A lone histidine sits beside a largely nonpolar stretch of helix on the target, a bacterial bleomycin resistance protein. An 84-residue minibinder is modelled against this site.

Target sequence: MSDTISHGIRFGRIAPTLSTRDLDRALAFYVGALGFRVAFRNGDPVGFVILRKDDAELHLTLQPRHRASPANVAHLMVDDVDALHALCKAHGLRIVRGVQDKEYGLRAFVFEDPDGNRIDVGQRLDL

Starting binder: GPFSSGSPEAEEEFETELYSALYTYYTTGSFKKLQSSAEKILRKFPDADSELAQAFRKLASLLKAGKEKEALRQIDEVARLLLQ

Predicted complex (target, then binder):
């Protein structure tokens, strides 16, 4: 029997790669405001970084001509959506969609990072 | 030498504080807020003496002296050292 699906292949994590027009400014936000740390750097000058905070991982790549997508480009699960929403507002980030409880069991909102990347944030509702 | 370094954890915390101060500056454009943040950070990390710490002390001094063009160039230098 030919096997045309990924039986027995374990998948690991998948992390979004976000583009930035200015890596220093993006790092100031993700490290300085959100508390990520730089786990890996690549390039001379540096043009790519891996960021980690708790179980979250994202990648930043320098793209001087980056154009923000109107679509959400990442989904971030947190344990306290209201606290993160308040933090985003305190830092003056654009809230694309305010906090709502969704039919699919998440309390969620959408914000833009400094490069206009839209990040969909969710917290599992305990049902 | 031993007098020129802190623990890895202290250095990581220092770098995080520097990124936070830079974020405030990038979003507000305020040299006064950056100067205030720098003074607080340097009080919190009085023994930091790495190349990064020396560059950040120079930035704080330029801000206090009102040397805005020089402070702008020094911001770029601090950001460069943070990425090393």
């Amino acid at each position: 029997m030919s096997d045309t699906i990924s039986h027995g292949i374990r998948f690991g994590r998948i992390a979004p790669t976000l583009s930035t027009r200015d890596l220093d400014r993006a790092l100031a936000f993700y490290v300085g405001a959100l508390g990520f740390r730089v786990a890996f750097r690549n390039g001379d000058p540096v043009g790519f970084v891996i960021l980690r905070k708790d179980d979250a991982e994202l990648h930043l790549t320098l793209q001087p001509r980056h154009r923000a997508s109107p679509a959400n480009v990442a989904h971030l699960m947190v344990d306290d959506v209201d606290a993160l929403h308040a933090l985003c507002k305190a830092h003056g980030l654009r809230i694309v969609r305010g906090v709502q409880d969704k039919e699919y069991g998440l309390r969620a909102f959408v914000f833009e990072d400094p490069d206009g990347n839209r990040i969909d944030v969710g917290q599992r509702l305990d049902l | 030498g031993p007098f020129s370094s802190g623990s890895p954890e202290a250095e990581e915390e220092f770098e995080t504080e520097l990124y936070s101060a830079l974020y405030t500056y990038y979003t507000t454009g305020s040299f006064k807020k950056l100067q205030s943040s720098a003074e607080k950070i340097l009080r919190k990390f009085p023994d930091a003496d790495s190349e990064l710490a020396q560059a950040f002390r120079k930035l704080a001094s330029l801000l206090k002296a009102g040397k805005e063009k020089e402070a702008l160039r020094q911001i770029d230098e601090v950001a460069r050292l943070l990425l090393q």

All structures and changes in binding here are predicted, not measured. The binder's first helix lies along the target's surface from Arg25 to Ala33, reaching Arg37 and His91, while its fourth helix meets the target's Asp24, Leu27 and Arg41. Every substitution is in the binder, and each design is compared with the baseline, the best one so far.

Problem: Which is predicted to bind more tightly, the starting baseline or a design changing glutamine 84 to tryptophan?

Solution: The baseline, by a wide predicted margin. Gln84, at the binder's tip, only grazes the target's Arg41, and with tryptophan no reliable complex emerges. A bulky ring may be hard to accommodate there, though so faint a contact explains little.

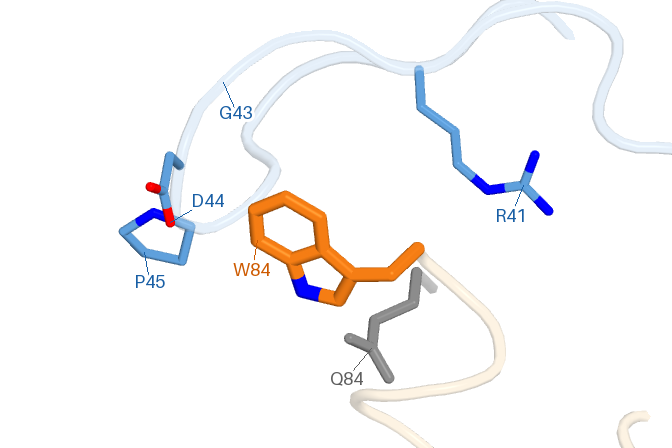
Glutamine 84 to tryptophan near the target's Arg41 and Asp44, with the old side chain gray, the new one orange and target residues blue. Throughout, dashed lines are the polar contacts of just the one model drawn; the discussion ignores those that don't recur across predictions.

Problem: Changing alanine 79 to valine leaves predicted binding about equal: true or false?

Solution: False; predicted binding is weaker. Ala79, in the fourth helix, rests against the target's Asp24, whereas the valine design finds no dependable placement. A branched, greasy side chain may crowd that carboxylate.

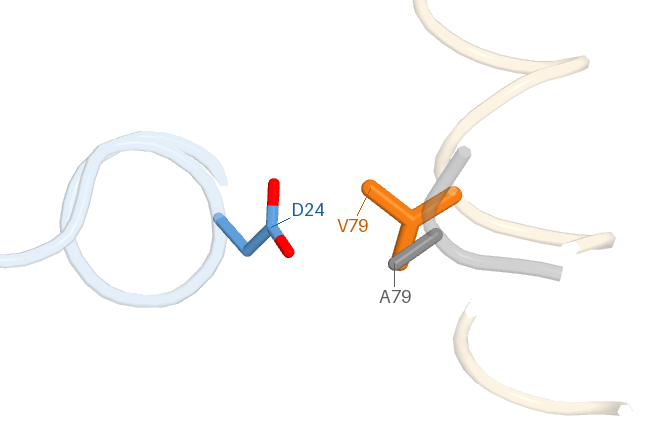
Alanine 79 to valine beside the target's Asp24.

Problem: Would changing tyrosine 26 to leucine improve the binder?

Solution: Probably not; it is predicted to be far worse. Tyr26, in the first helix, lies against the target's Arg25 and Ala28. With leucine the binding arrangement becomes uncertain, perhaps because a flat ring covers the arginine in a way a short, branched chain cannot.

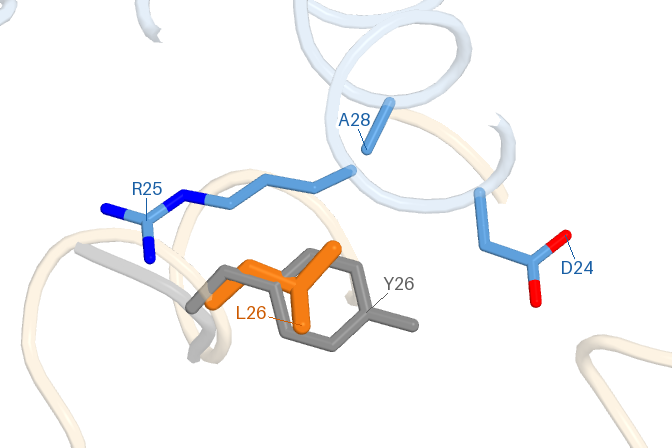
Tyrosine 26 to leucine, overlaid on the earlier pose, with the target's Asp24, Arg25 and Ala28.

Problem: What is changing tyrosine 23 to phenylalanine expected to do to binding?

Solution: The prediction is that it enhances it. Both rings, projecting from the first helix, nestle against the target's Ala28, Phe29, Ala33 and His91. Only the hydroxyl is gone, which suggests it was not repaying the cost of burial in this mostly nonpolar pocket. This design becomes the baseline.

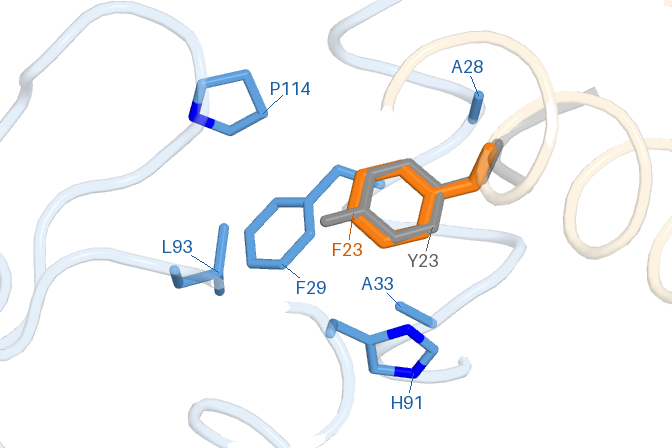
Tyrosine 23 to phenylalanine among the target's Ala28, Phe29, Ala33 and His91.

Problem: What happens to computed affinity on changing glutamate 12 to methionine, tyrosine 19 to arginine, threonine 27 to isoleucine and leucine 83 to isoleucine?

Solution: Predicted affinity falls sharply. In the baseline, Glu12 meets the target's Arg37, and Thr27 brushes its His91. Tyr19 covers the target's Leu27, Ala28 and Val31, while Leu83 touches its Leu23, Leu27 and Val46. The variant has no convincing fit. Putting a charge on the nonpolar patch under Tyr19 is a plausible cause, but no substitution is isolated.

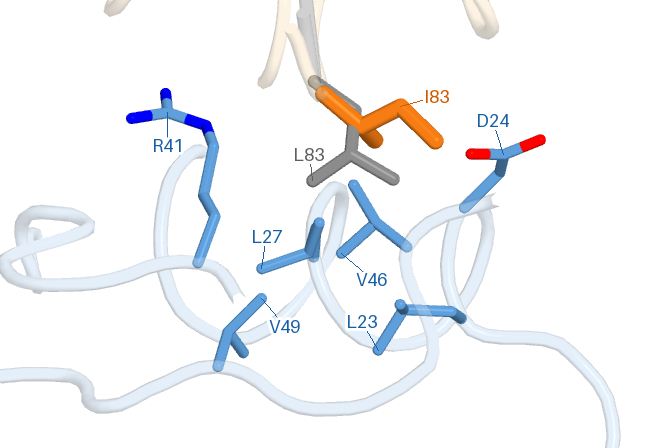
Leucine 83 to isoleucine, overlaid on the earlier pose, near the target's Leu23, Leu27, Arg41 and Val46.

Problem: Which is expected to bind more tightly, the baseline or a design changing glutamate 12 to glutamine, leucine 22 to tyrosine, phenylalanine 23 to histidine and leucine 82 to phenylalanine?

Solution: The baseline is strongly favored in the prediction, and the variant cannot be placed with confidence. Glu12 adjoins the target's Arg37, while Leu22 and Leu82 only skim its Ala28 and Arg41, respectively. Histidine may be too small and polar for the pocket Phe23 fills, although the other substitutions could contribute.

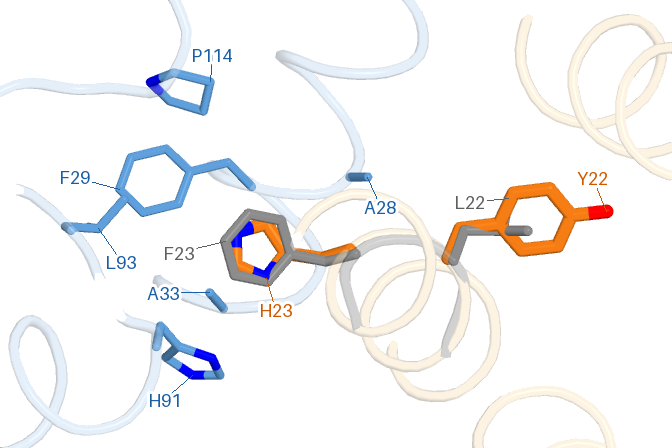
Phenylalanine 23 to histidine and leucine 22 to tyrosine, overlaid on the earlier pose, near the target's Ala28, Phe29 and His91.

Problem: Changing alanine 79 to serine leaves predicted binding about equal: true or false?

Solution: True, as modelled. Serine rests against the target's Asp24 just as alanine does. Taken with the valine result, this suggests that small size matters more than polarity here. The baseline keeps alanine.

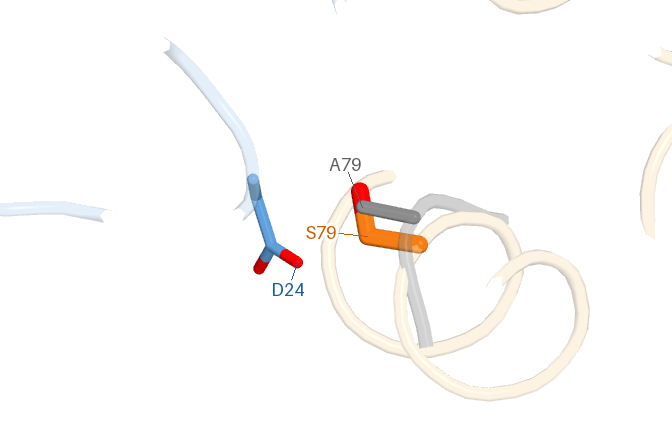
Alanine 79 to serine beside the target's Asp24.

Problem: Would changing tyrosine 26 to glutamine improve the binder?

Solution: Probably not; the modelled binding is much weaker. Glutamine still reaches the target's Arg25 but gives up Ala28. A slim, flexible chain apparently cannot span both as the ring does.

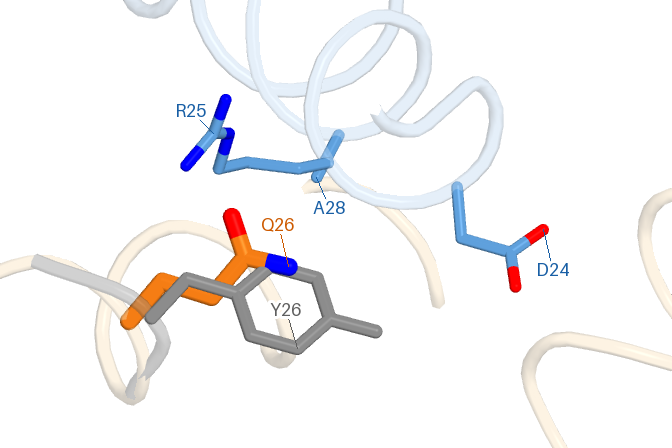
Tyrosine 26 to glutamine with the target's Asp24, Arg25 and Ala28.

Problem: What is the likely effect of changing threonine 16 to glutamate, tyrosine 19 to methionine, leucine 22 to alanine and tyrosine 26 to aspartate?

Solution: A large predicted loss of binding, with no settled complex. Thr16 and Leu22 sit at the fringe of the target's helix, but both tyrosines lie directly on it. Removing their rings probably strips away much of the packing around the target's Ala28, though the individual effects cannot be separated.

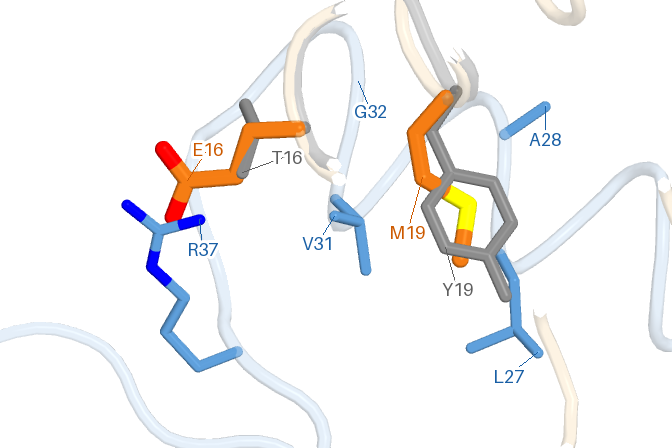
Tyrosine 19 to methionine and threonine 16 to glutamate, overlaid on the earlier pose, near the target's Leu27, Ala28, Val31 and Gly32.

Problem: What does changing phenylalanine 23 to isoleucine do to modelled affinity?

Solution: It lowers predicted affinity greatly, and the pose becomes unreliable. Isoleucine is nonpolar too, but probably lacks the reach and flat face that let phenylalanine meet the target's Phe29 and His91.

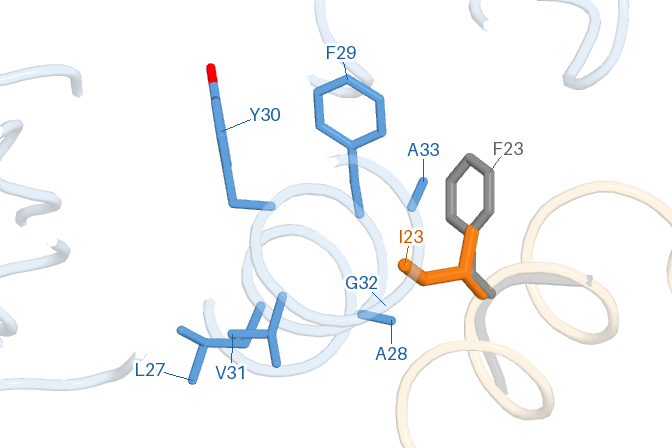
Phenylalanine 23 to isoleucine, overlaid on the earlier pose, near the target's Ala28, Phe29 and Ala33.

Problem: Which is predicted to bind more tightly, the baseline or a design changing tyrosine 26 to tryptophan?

Solution: The baseline is expected to, by far. Tyrosine's contacts with the target's Arg25 and Ala28 give way to an uncertain arrangement. Since leucine and glutamine also fare poorly, this spot seems to need tyrosine's particular shape, or its hydroxyl, more than just any ring.

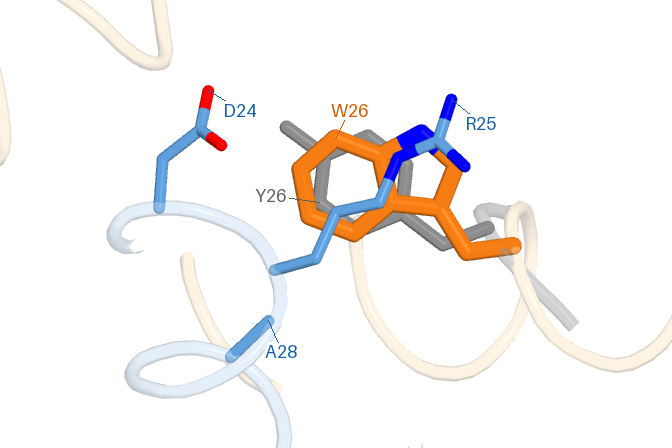
Tyrosine 26 to tryptophan with the target's Asp24, Arg25 and Ala28.

Problem: Changing serine 20 to glutamate, leucine 22 to isoleucine, alanine 79 to valine and leucine 82 to alanine leaves predicted binding about equal: true or false?

Solution: False; computed binding is far weaker, with no trustworthy placement. Ser20 sits against the target's Gly32 and hydrogen-bonds to its backbone, a close approach that probably leaves little room for glutamate. Valine 79 is already unfavorable alone, and the two leucines make only glancing contacts, so the blame may be shared.

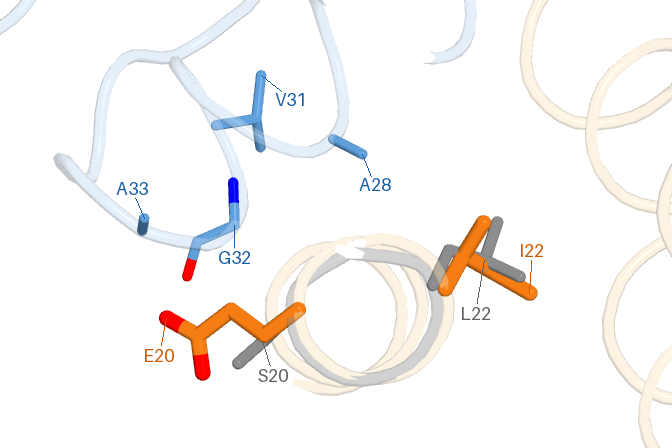
Serine 20 to glutamate and leucine 22 to isoleucine, overlaid on the earlier pose, near the target's Ala28, Val31 and Gly32.

Problem: Would changing phenylalanine 23 to arginine improve the binder?

Solution: Probably not; a steep decline is predicted. The ring's contacts with the target's Ala28, Phe29, Ala33 and His91 are replaced by no clear binding mode. Burying a positive charge in this pocket is likely costly.

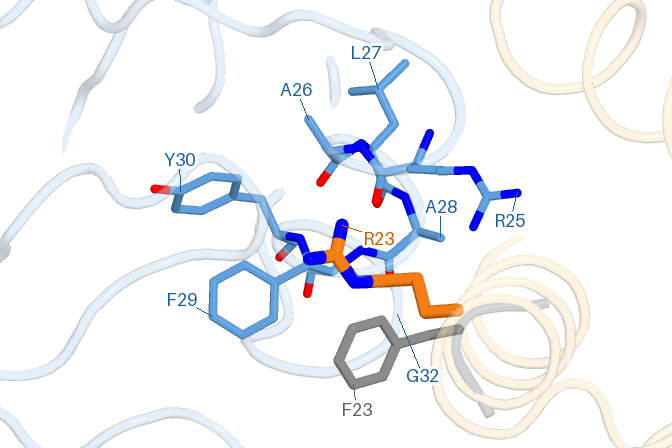
Phenylalanine 23 to arginine, overlaid on the earlier pose, near the target's Ala28, Phe29 and Gly32.

Problem: What is changing glutamate 12 to glutamine predicted to do to binding?

Solution: It is expected to strengthen it. Both side chains lie against the target's Arg37, and elsewhere the binder's Leu83 loses touch with the target's Leu27. The contacts do not explain the gain, especially as an acid would ordinarily suit arginine. This design becomes the baseline.

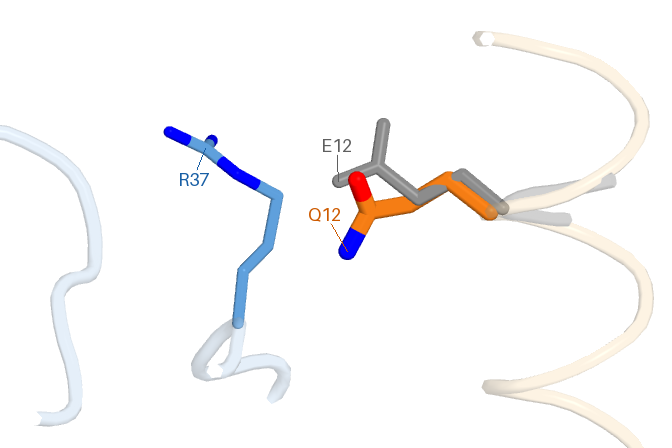
Glutamate 12 to glutamine beside the target's Arg37.

Problem: What happens to computed affinity on changing glutamate 13 to aspartate, glutamate 17 to serine, leucine 22 to phenylalanine and phenylalanine 23 to tryptophan?

Solution: Predicted affinity rises. Trp23 keeps the pocket contacts, extends to the target's Pro114 and donates a hydrogen bond to its His91. The binder's Leu83 also regains the target's Leu27. Positions 13 and 17 make no lasting contact, and 22 still only brushes the target's Ala28. Tryptophan is the likeliest contributor, though it is not tested alone. All four substitutions enter the baseline.

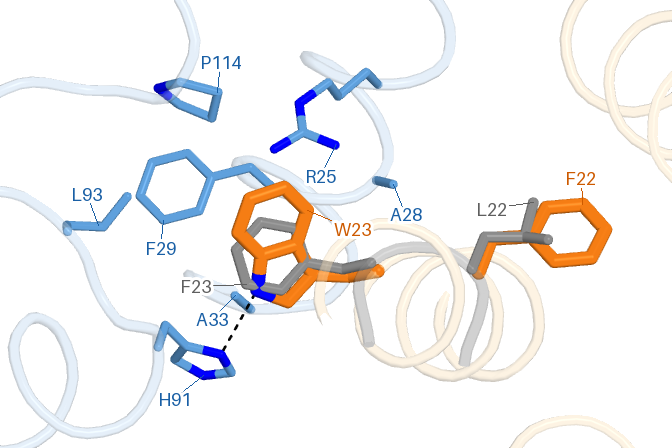
Phenylalanine 23 to tryptophan and leucine 22 to phenylalanine near the target's Ala28, Phe29, His91 and Pro114.

Problem: Which is expected to bind more tightly, the baseline or a design changing tyrosine 19 to isoleucine, serine 20 to leucine, tryptophan 23 to phenylalanine and alanine 79 to histidine?

Solution: The baseline, by a large computed margin; the variant has no secure pose. It removes the ring over the target's Val31 and the side chains that hydrogen-bond to its Gly32 and His91, and adds bulk beside its Asp24. Phenylalanine 23 serves well earlier, so the other substitutions probably share much of the cost.

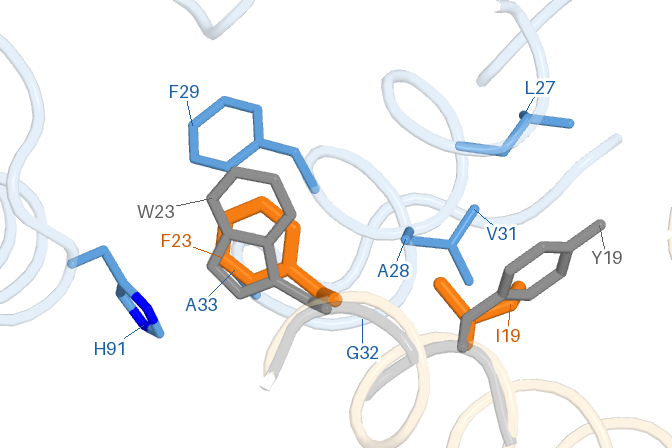
Tryptophan 23 to phenylalanine and tyrosine 19 to isoleucine, overlaid on the earlier pose, near the target's Leu27, Phe29, Val31 and His91.

Problem: Changing leucine 52 to alanine leaves predicted binding about equal: true or false?

Solution: False; predicted binding is tighter. Position 52, in the third helix, has no persistent target contact with either side chain, and the binder's Leu82 loses a backbone hydrogen bond to the target's Arg41. These contacts cannot account for the gain, which may arise within the binder's own fold. Ala52 joins the baseline.

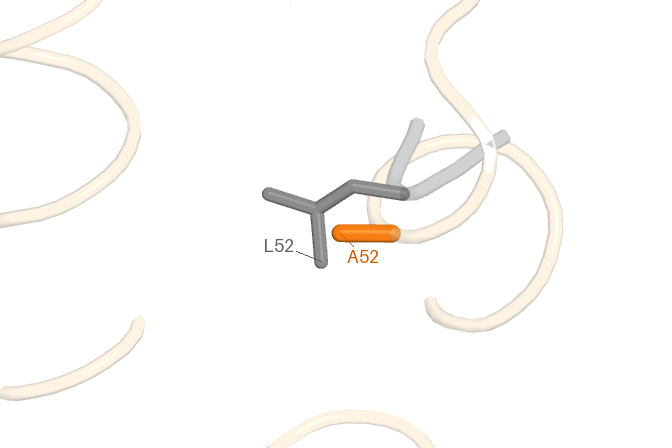
Leucine 52 to alanine, with no target residue near enough to draw.

Problem: Would changing glutamate 15 to lysine, tyrosine 25 to phenylalanine, leucine 72 to glutamate and alanine 79 to serine improve the binder?

Solution: Probably, yes, according to the prediction. Ser79 keeps the contact with the target's Asp24, and positions 25 and 72 stay off the interface. Lys15 brings a positive charge near the target's Arg41, normally a drawback. The contacts leave the improvement unexplained, and all four substitutions are carried forward.

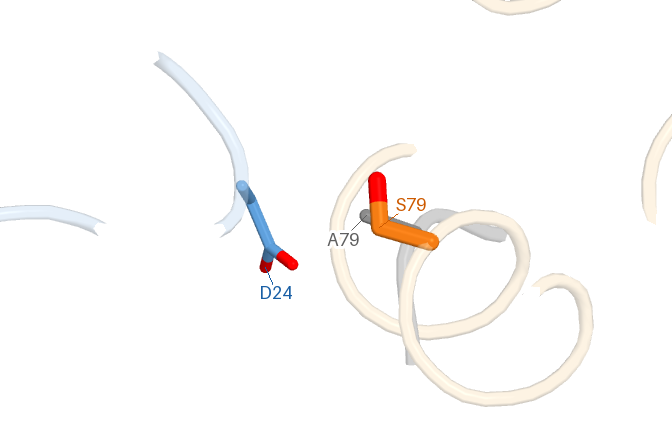
Alanine 79 to serine beside the target's Asp24.

That design is the best overall, with a confidently modelled interface and far stronger predicted binding than the start.

Final binder: GPFSSGSPEAEQDFKTSLYSAFWTFYTTGSFKKLQSSAEKILRKFPDADSEAAQAFRKLASLLKAGKEKEAERQIDEVSRLLLQ

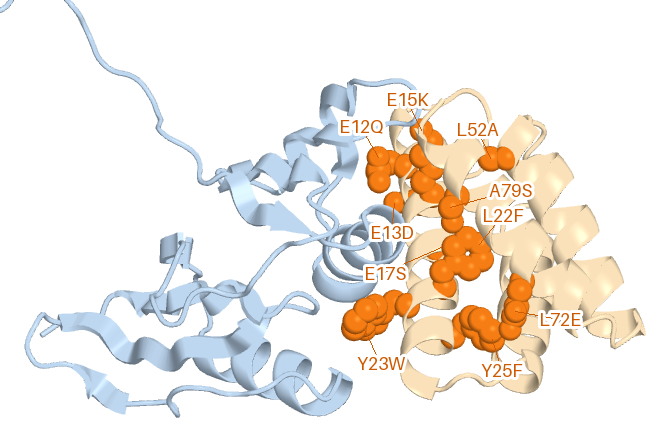
The whole final complex, with the target pale blue, the binder pale orange and side chains that differ from the start as orange spheres.

The predictions favor a binder that lays aromatic rings along the target's helix. Position 23 wants a large, flat side chain against the target's Ala28, Phe29 and His91: phenylalanine beats tyrosine, and the best design has tryptophan hydrogen-bonded to the histidine. Position 26 favors tyrosine across the target's Arg25 and Ala28. Tyr19 over the target's Leu27 and Val31, a small Ser20 against its Gly32, and Leu83, with its backbone bonded to the target's Arg41, also appear worth keeping, although they are only altered in groups.

At the edges, the predictions prefer glutamine to glutamate at 12, beside the target's Arg37, and alanine or serine at 79, beside its Asp24. They argue against isoleucine or arginine at 23, leucine, glutamine or tryptophan at 26, valine at 79 and tryptophan at 84.